The target is the bacterial Ktr system potassium uptake protein A.

Target sequence: MKSILIIGLGRFGRHIAMKLDELHHHVMAVDKEDTRVDAVLPFVTNAQIGDATNEDFLGSLGVGNFDVCIVAIGDNFQNSLEVTSLLKELGAKMVVSRAARDVHAKFLLRNGADEIVYPERQLADWVAIRYSADHIFDYIELDEEHAIFEISIPGEWIGKTIGQLDIRKKYNVNIMALKTNDIMNLKISSDTQLLKDSTMLVLGETKHIQKCFHI

Starting binder: GKKYYSRGEATEEKRKAFYFKRDFLKVYAFVILATNEVADNGGDLKEVEKAMEKVLEEEKKKFTDMDVFYQIKAKVKKTLYESIPYLLPNLKQ

Structure prediction before any mutation:
Amino acid sequence: MKSILIIGLGRFGRHIAMKLDELHHHVMAVDKEDTRVDAVLPFVTNAQIGDATNEDFLGSLGVGNFDVCIVAIGDNFQNSLEVTSLLKELGAKMVVSRAARDVHAKFLLRNGADEIVYPERQLADWVAIRYSADHIFDYIELDEEHAIFEISIPGEWIGKTIGQLDIRKKYNVNIMALKTNDIMNLKISSDTQLLKDSTMLVLGETKHIQKCFHI
Amino acid sequence: GKKYYSRGEATEEKRKAFYFKRDFLKVYAFVILATNEVADNGGDLKEVEKAMEKVLEEEKKKFTDMDVFYQIKAKVKKTLYESIPYLLPNLKQ
Repeated sequence: MKSILIIGLGRFGRHIAMKLDELHHHVMAVDKEDTRVDAVLPFVTNAQIGDATNEDFLGSLGVGNFDVCIVAIGDNFQNSLEVTSLLKELGAKMVVSRAARDVHAKFLLRNGADEIVYPERQLADWVAIRYSADHIFDYIELDEEHAIFEISIPGEWIGKTIGQLDIRKKYNVNIMALKTNDIMNLKISSDTQLLKDSTMLVLGETKHIQKCFHI
Repeated sequence: GKKYYSRGEATEEKRKAFYFKRDFLKVYAFVILATNEVADNGGDLKEVEKAMEKVLEEEKKKFTDMDVFYQIKAKVKKTLYESIPYLLPNLKQ
């Protein structure tokens, strides 16, 4: 168990906070926007609303007591650099800063970042899938080859049973569960009919799922 | 307004439910993958059960709370057995 400070609660910062909490770490989350803080409250140990570019505010957090400080600020180049520098000046043990571009990464390292997270390549694939395919609702990576996708039911599948579609044999994927109104139904069979108001949790190799759903 | 928050009792309950669901799905998925491979290669129920137990022992190592792990294990086993005709159609009996 480690103690982690996360500054910046956009999508990147929020997902890091959720993952660190899943891994059973103590997470302190900080953003100047109260709505962003409210969104992460279920997934963090503590949260605080404040301006991380303010030295007195950062100092009040006791930044030297955290094992890692993560600067997850994405699109504000100046704020990202300021917070990174202040954290190091205030005695942070380890500063990990998100970079959005090569030049951004270069300046972060010069200004106190001990490490850079440059998620451009890995997240680019995930983001492209999410925003070019309106029917993908969640993604759980299992290993390098396998995943669970939560995905909408294709229109041509509506009204058919799982057995009629035979996607396990055709595409080597499994429907693990159906989800309706955020309620998961694990008691499904080949006779289960697929309905428009549901999503599917689909298990398999990522490439097979992509082929099956034309992603 | 309030500028500092700590995890309350209701938030902790929601957090526990969220992680239980995701941990269950991961463990169940690994069991499905392993048992499907066994059944597709001509394995019987005993071989499927061995594959499932091997996966469950490996996944146990990832848990710090054994009460949670044993609840997940029980749910995974129950769900798999209830779903054998659907999930393991090639199983030899």

All structures and binding outcomes here are computed predictions, untested by experiment.

## Round 1

The replacements are Y28->M/A29->I/L87->T. In binder helix 2, Y28 rests on target M176, and A29 sits against target L142, I148, M176 and L203. L87, in helix 4, grazes target R168 and N174.

The variant will presumably bind far more weakly than the starting design, which remains the working design. No reliable pose emerges. Branched isoleucine may crowd the space around position 29, though the other replacements could contribute.

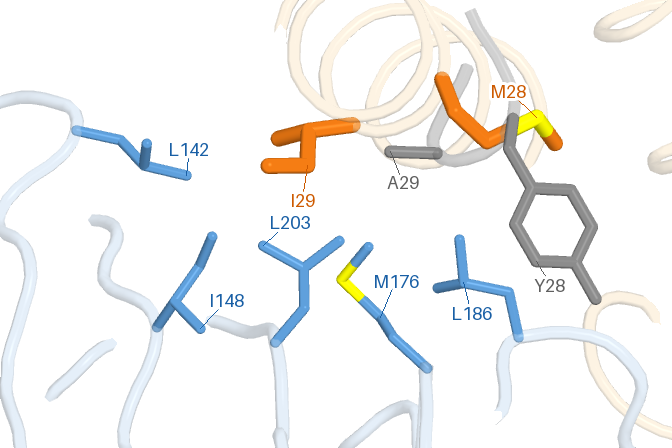
A29->I and Y28->M near target L142, I148, M176, L186 and L203, with old side chains gray, new ones orange and target residues blue. Each close-up shows one of several predicted models, with close polar atoms joined by dashes; a bond that most other predictions lack is treated as absent in the text.

## Round 2

A29->G/S83->L removes the methyl facing that hydrophobic target patch and enlarges a helix 4 residue that brushes target L186.

Placed in the working design, the pair favorably shifts predicted binding and is kept. G29 only skims the patch, L83 meets target K187, and Y28 gains target L186, although N36 loses its hydrogen bond to target N174. Glycine may let the helix settle more comfortably, or the added leucine contact may matter more.

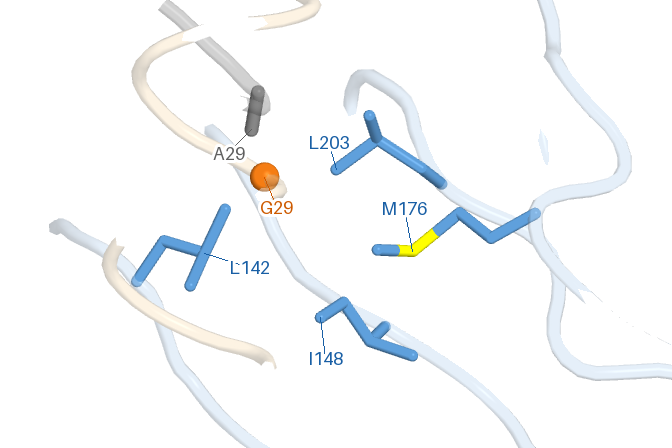
A29->G beside target L142, I148, M176 and L203.

## Round 3

Next is K21->E/N36->Q/E47->D. In helix 2, K21 lies against target M184, close to the like charge of target K179, and N36 scarcely reaches target R168 and N174. E47, in helix 3, has no lasting target contact.

Introducing these is expected to raise binding, and all are carried forward. E21 forms a salt bridge with K179 while keeping M184, and the longer Q36 hydrogen-bonds to N174. D47 stays off the interface, and binder P89 leaves R168. Turning repulsion into attraction and restoring a hydrogen bond plausibly share the credit.

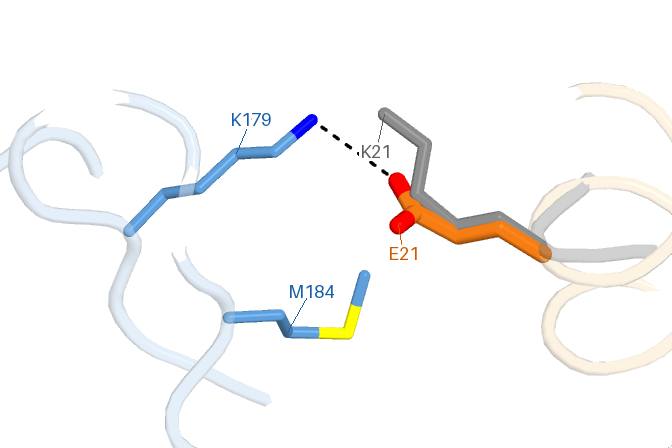
K21->E with target K179 and M184, the old binder overlaid on the new pose.

## Round 4

K14->E/K26->R/F30->R falls entirely in helix 2. K14 has no stable target contact, K26 leans on target I140 and L142, and F30 also meets L142.

With these replacements the complex is predicted to form more readily, so this becomes the working design. The pose shifts. R26 keeps only L142, R30 hardly touches it, and E14 remains unengaged. These contacts do not explain the gain.

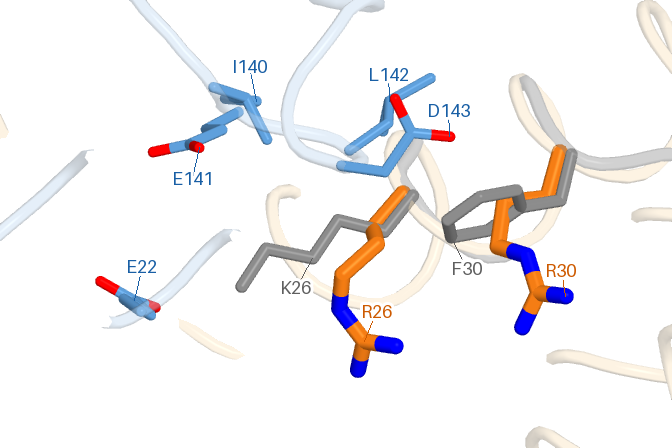
K26->R and F30->R near target E22, I140, E141, L142 and D143.

## Round 5

The replacements are F24->H/D40->Y/E82->L. In helix 2, F24 rests on target L186 and D40 forms a salt bridge with target R168. E82, in helix 4, brushes target K187.

Against the working design, the variant likely loses on binding by a wide margin and is dropped. The prediction finds no dependable pose. Histidine is a more polar partner for leucine, and tyrosine cannot supply aspartate's charge, so either could be responsible.

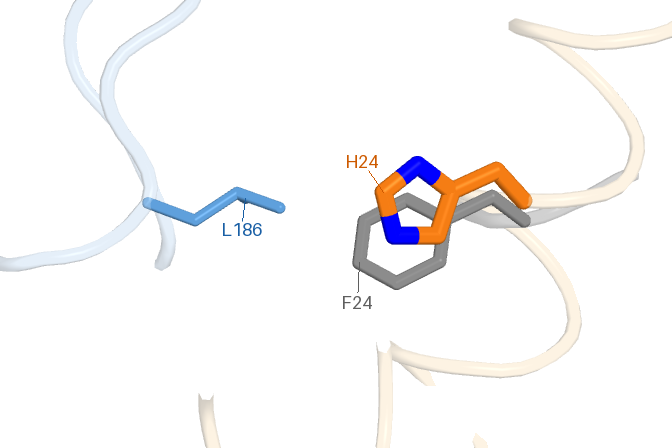
F24->H beside target L186.

## Round 6

Y28->N/E82->L changes the ring lying across target M176 and L186, along with the glutamate at the edge of target K187.

The predicted call is greatly reduced binding, and neither replacement stays. N28 barely reaches M176, while L82 remains marginal. Q36 loses its hydrogen bond to target N174, and Y86 loses target I162 and its bond to the target I175 backbone. Small, polar asparagine probably leaves hydrophobic surface uncovered and loosens neighboring contacts.

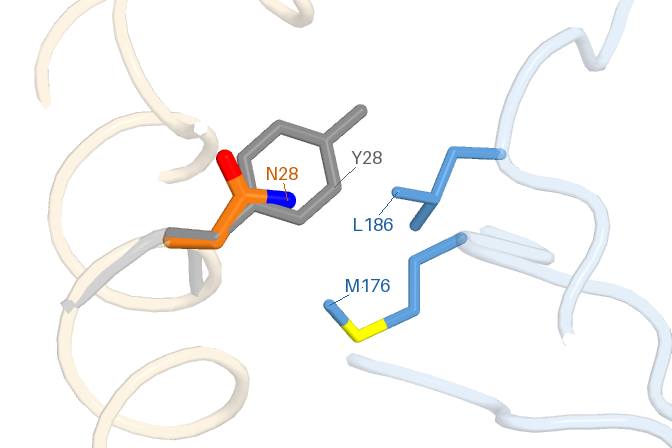
Y28->N with target M176 and L186, the old binder overlaid on the new pose.

## Round 7

Next is R22->W/Q36->D/L87->D. In helix 2, R22 forms a salt bridge with target D138, hydrogen-bonds to the target Y139 backbone and rests on target I140. Q36 lies against target R168 and bonds to target N174. The L87 backbone bonds to R168.

This variant will presumably bind much more weakly than the working design and is set aside. W22 keeps only I140. D36 trades the N174 bond for a salt bridge with R168, D87 keeps the backbone bond, and binder R7 approaches the like charge of target K19. The new bridge apparently cannot repay the lost polar contacts.

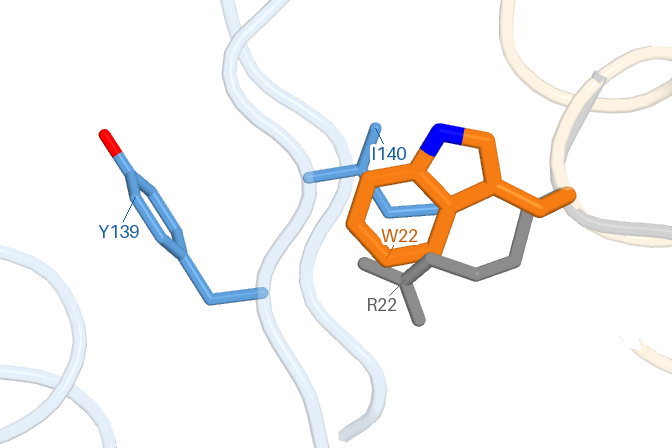
R22->W with target Y139 and I140, the old binder overlaid on the new pose.

## Round 8

In E21->Q/Y86->H, the old glutamate pairs with target K179 and touches target M184. The helix 4 tyrosine contacts target I162, I188 and S189 and hydrogen-bonds to the target I175 backbone.

Placed in the working design, the pair unfavorably shifts predicted binding and is not kept. Neutral Q21 retains M184 without the salt bridge. H86 keeps I188 and S189 and bonds to the target S190 backbone, but loses I162 and I175. Both the missing charge and the shorter ring probably cost something.

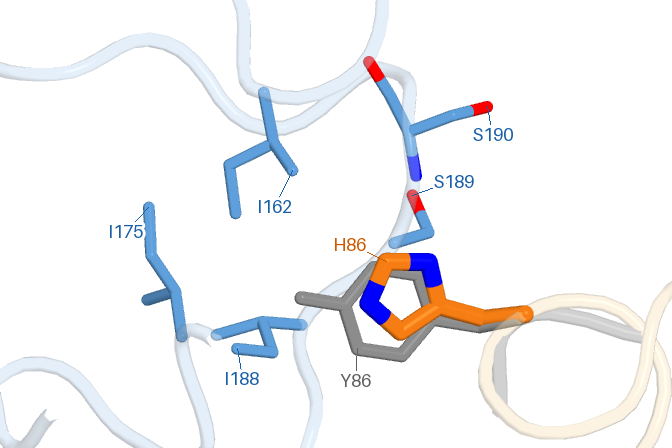
Y86->H among target I162, I175, I188, S189 and S190, the old binder overlaid on the new pose.

## Round 9

F24->K/Y28->E/L87->R puts charges in place of F24, on target L186, Y28, on target M176 and L186, and L87, whose backbone bonds to target R168.

Introducing them is expected to lower binding, so the working design stands. K24 only grazes L186, E28 keeps M176 alone, and R87 preserves the backbone bond. E21 loses target K179 and M184, while L83 and Y86 pick up target K187 and S190, respectively. Charged side chains seem poor substitutes for the rings covering L186.

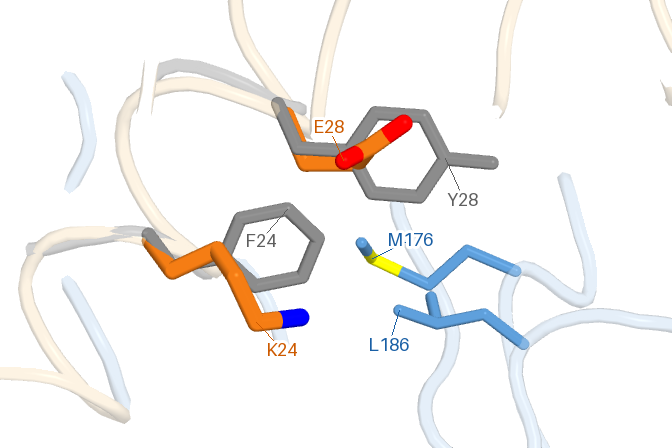
Y28->E and F24->K with target M176 and L186, the old binder overlaid on the new pose.

## Round 10

The replacements are E21->R/R22->E/R30->Y. E21 and R22 form salt bridges with target K179 and D138, respectively, and R30 brushes target L142.

The complex is predicted to form far less readily, and the variant is discarded. In a shifted pose, R21 and E22 each face a like charge, though they keep target M184 and I140. The bond from position 22 to the target Y139 backbone disappears. Y30 rests on L142 and bonds to its backbone, but repulsion probably outweighs this.

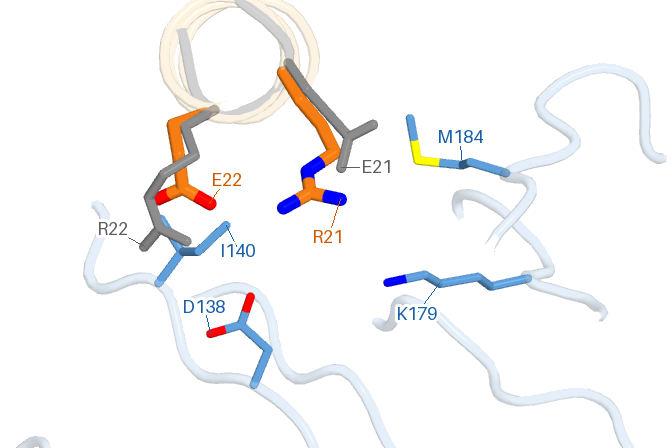
R22->E and E21->R with target D138, I140, K179 and M184, the old binder overlaid on the new pose.

## Round 11

Next is G29->I/T79->W/L87->E. G29 skims target L142, I148, M176 and L203. In helix 4, T79 grazes target L186 and the L87 backbone bonds to target R168.

Against the working design, this likely loses heavily on binding and is dropped. No trustworthy pose is found. As in round 1, isoleucine at 29 suggests crowding, although the bulky tryptophan or the new charge could also interfere.

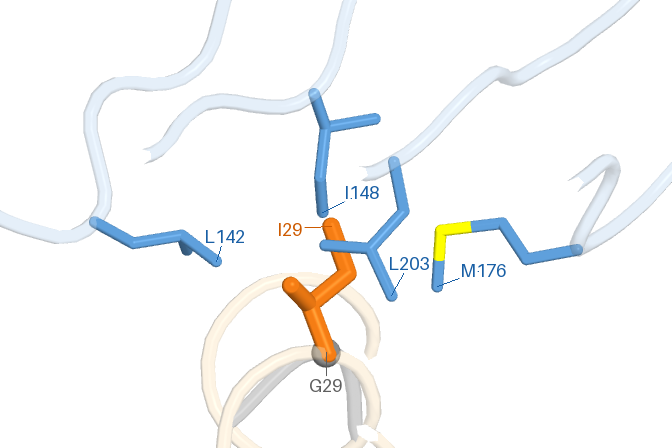
G29->I near target L142, I148, M176 and L203, the variant overlaid on the earlier design's pose.

## Round 12

I32->L/D40->I changes a helix 2 residue nestled against target M176 and L203, and the aspartate paired with target R168.

The predicted call is reduced binding, and the working design is unchanged. L32 keeps both partners, but I40 has no lasting target contact. The L87 backbone also releases R168, while L83 gains target K187. Losing the hold on R168 seems the likelier cause, though leucine's different shape may contribute.

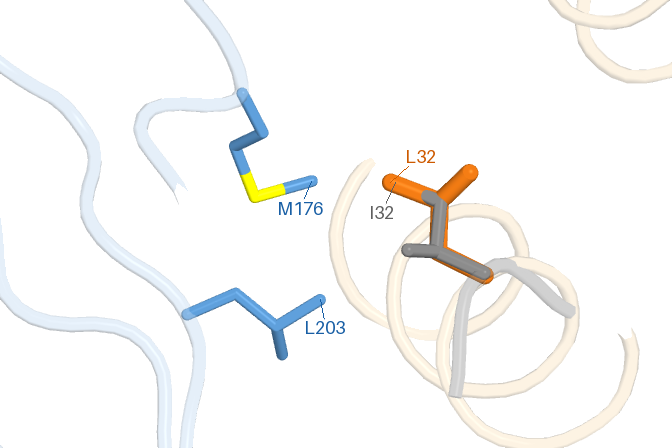
I32->L against target M176 and L203.

## Round 13

The replacements are L33->K/E82->A/L87->F. L33, in helix 2, lies against target H146 and L203. E82 brushes target K187, and the L87 backbone bonds to target R168.

The variant will presumably bind far more weakly than the working design and is not kept. K33 retains H146 but loses L203, and A82 leaves the interface. F87 keeps the backbone bond and adds target M176, while Y86 gains target S190. A charge at the edge of the hydrophobic patch may cost more than these additions return.

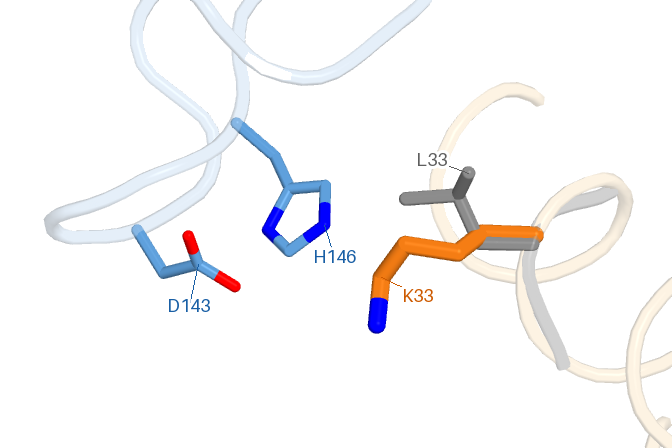
L33->K near target D143 and H146, the old binder overlaid on the new pose.

## Round 14

Q36->G/L87->K alters two neighbors of target R168. Q36 rests against it and bonds to target N174, while L87 bonds to it through the backbone.

Placed in the working design, the pair shifts predicted binding sharply for the worse and is discarded. G36 makes no stable contact. K87 keeps the backbone bond and adds hydrogen bonds to N174 and the target I175 backbone. Binder K3 meets target D182, and binder K2 nears the like charge of target R130. Glycine probably sacrifices both contact and helix stability, which lysine's new bonds fail to offset.

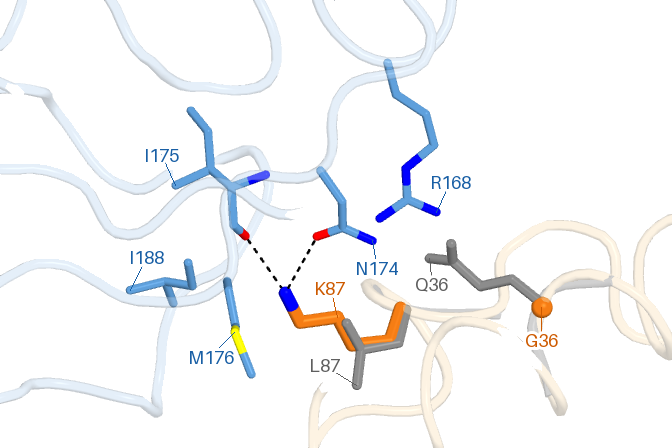
L87->K and Q36->G among target R168, N174, I175, M176 and I188, the old binder overlaid on the new pose.

## Round 15

In G29->E/L33->F, the glycine skims target L142, I148, M176 and L203, and the leucine meets target H146 and L203.

Introducing both is expected to lower binding greatly, and neither is kept. No credible pose results. Glutamate would push bulk and charge into a tight hydrophobic site, and phenylalanine may add crowding.

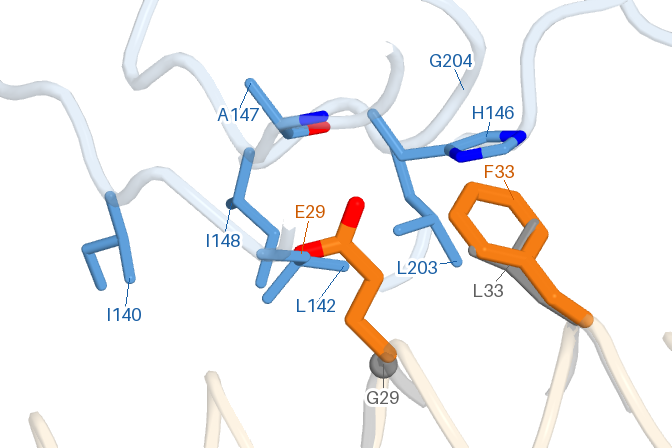
L33->F and G29->E near target I140, L142, H146, A147, I148, L203 and G204, the variant overlaid on the earlier design's pose.

## The final design

The best design is that of round 4, carrying K14->E/K21->E/K26->R/A29->G/F30->R/N36->Q/E47->D/S83->L. It is predicted to bind far better than the start, with a confidently modelled interface.

Final binder: GKKYYSRGEATEEERKAFYFERDFLRVYGRVILATQEVADNGGDLKDVEKAMEKVLEEEKKKFTDMDVFYQIKAKVKKTLYELIPYLLPNLKQ

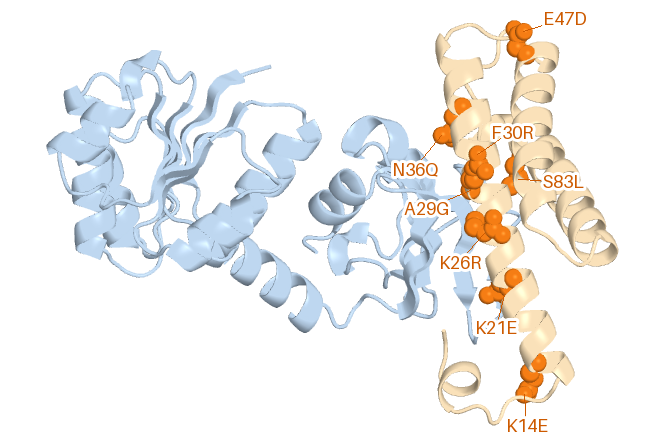
The whole final complex, with the target pale blue, the binder pale orange and side chains that differ from the start as orange spheres.

## What this target wants

The predictions favor a helix with a hydrophobic center laid across the target's strands. Binder F24 and Y28 cover target L186, and Y28, I32 and L33 cover target M176 and L203 between them. Binder L25, never varied, contacts target I140, M184 and L201, while R26 leans on target L142. Position 29 appears to need a very small residue, glycine or alanine.

Around this center, the predictions favor matched polar partners: an acid at binder 21 for target K179, arginine at 22 for D138 and the Y139 backbone, glutamine at 36 for N174, and an acid at 40 for R168. From helix 4, tyrosine at 86 reaches target I162, I188 and the I175 backbone. Position 87 holds R168 through its backbone, and no variant replacing its leucine comes out ahead.

The predictions disfavor bulk at binder 29, polar or charged residues at 24, 28 and 33, and neutralized or reversed salt bridges. Because replacements always come in groups, each single-position preference remains an inference.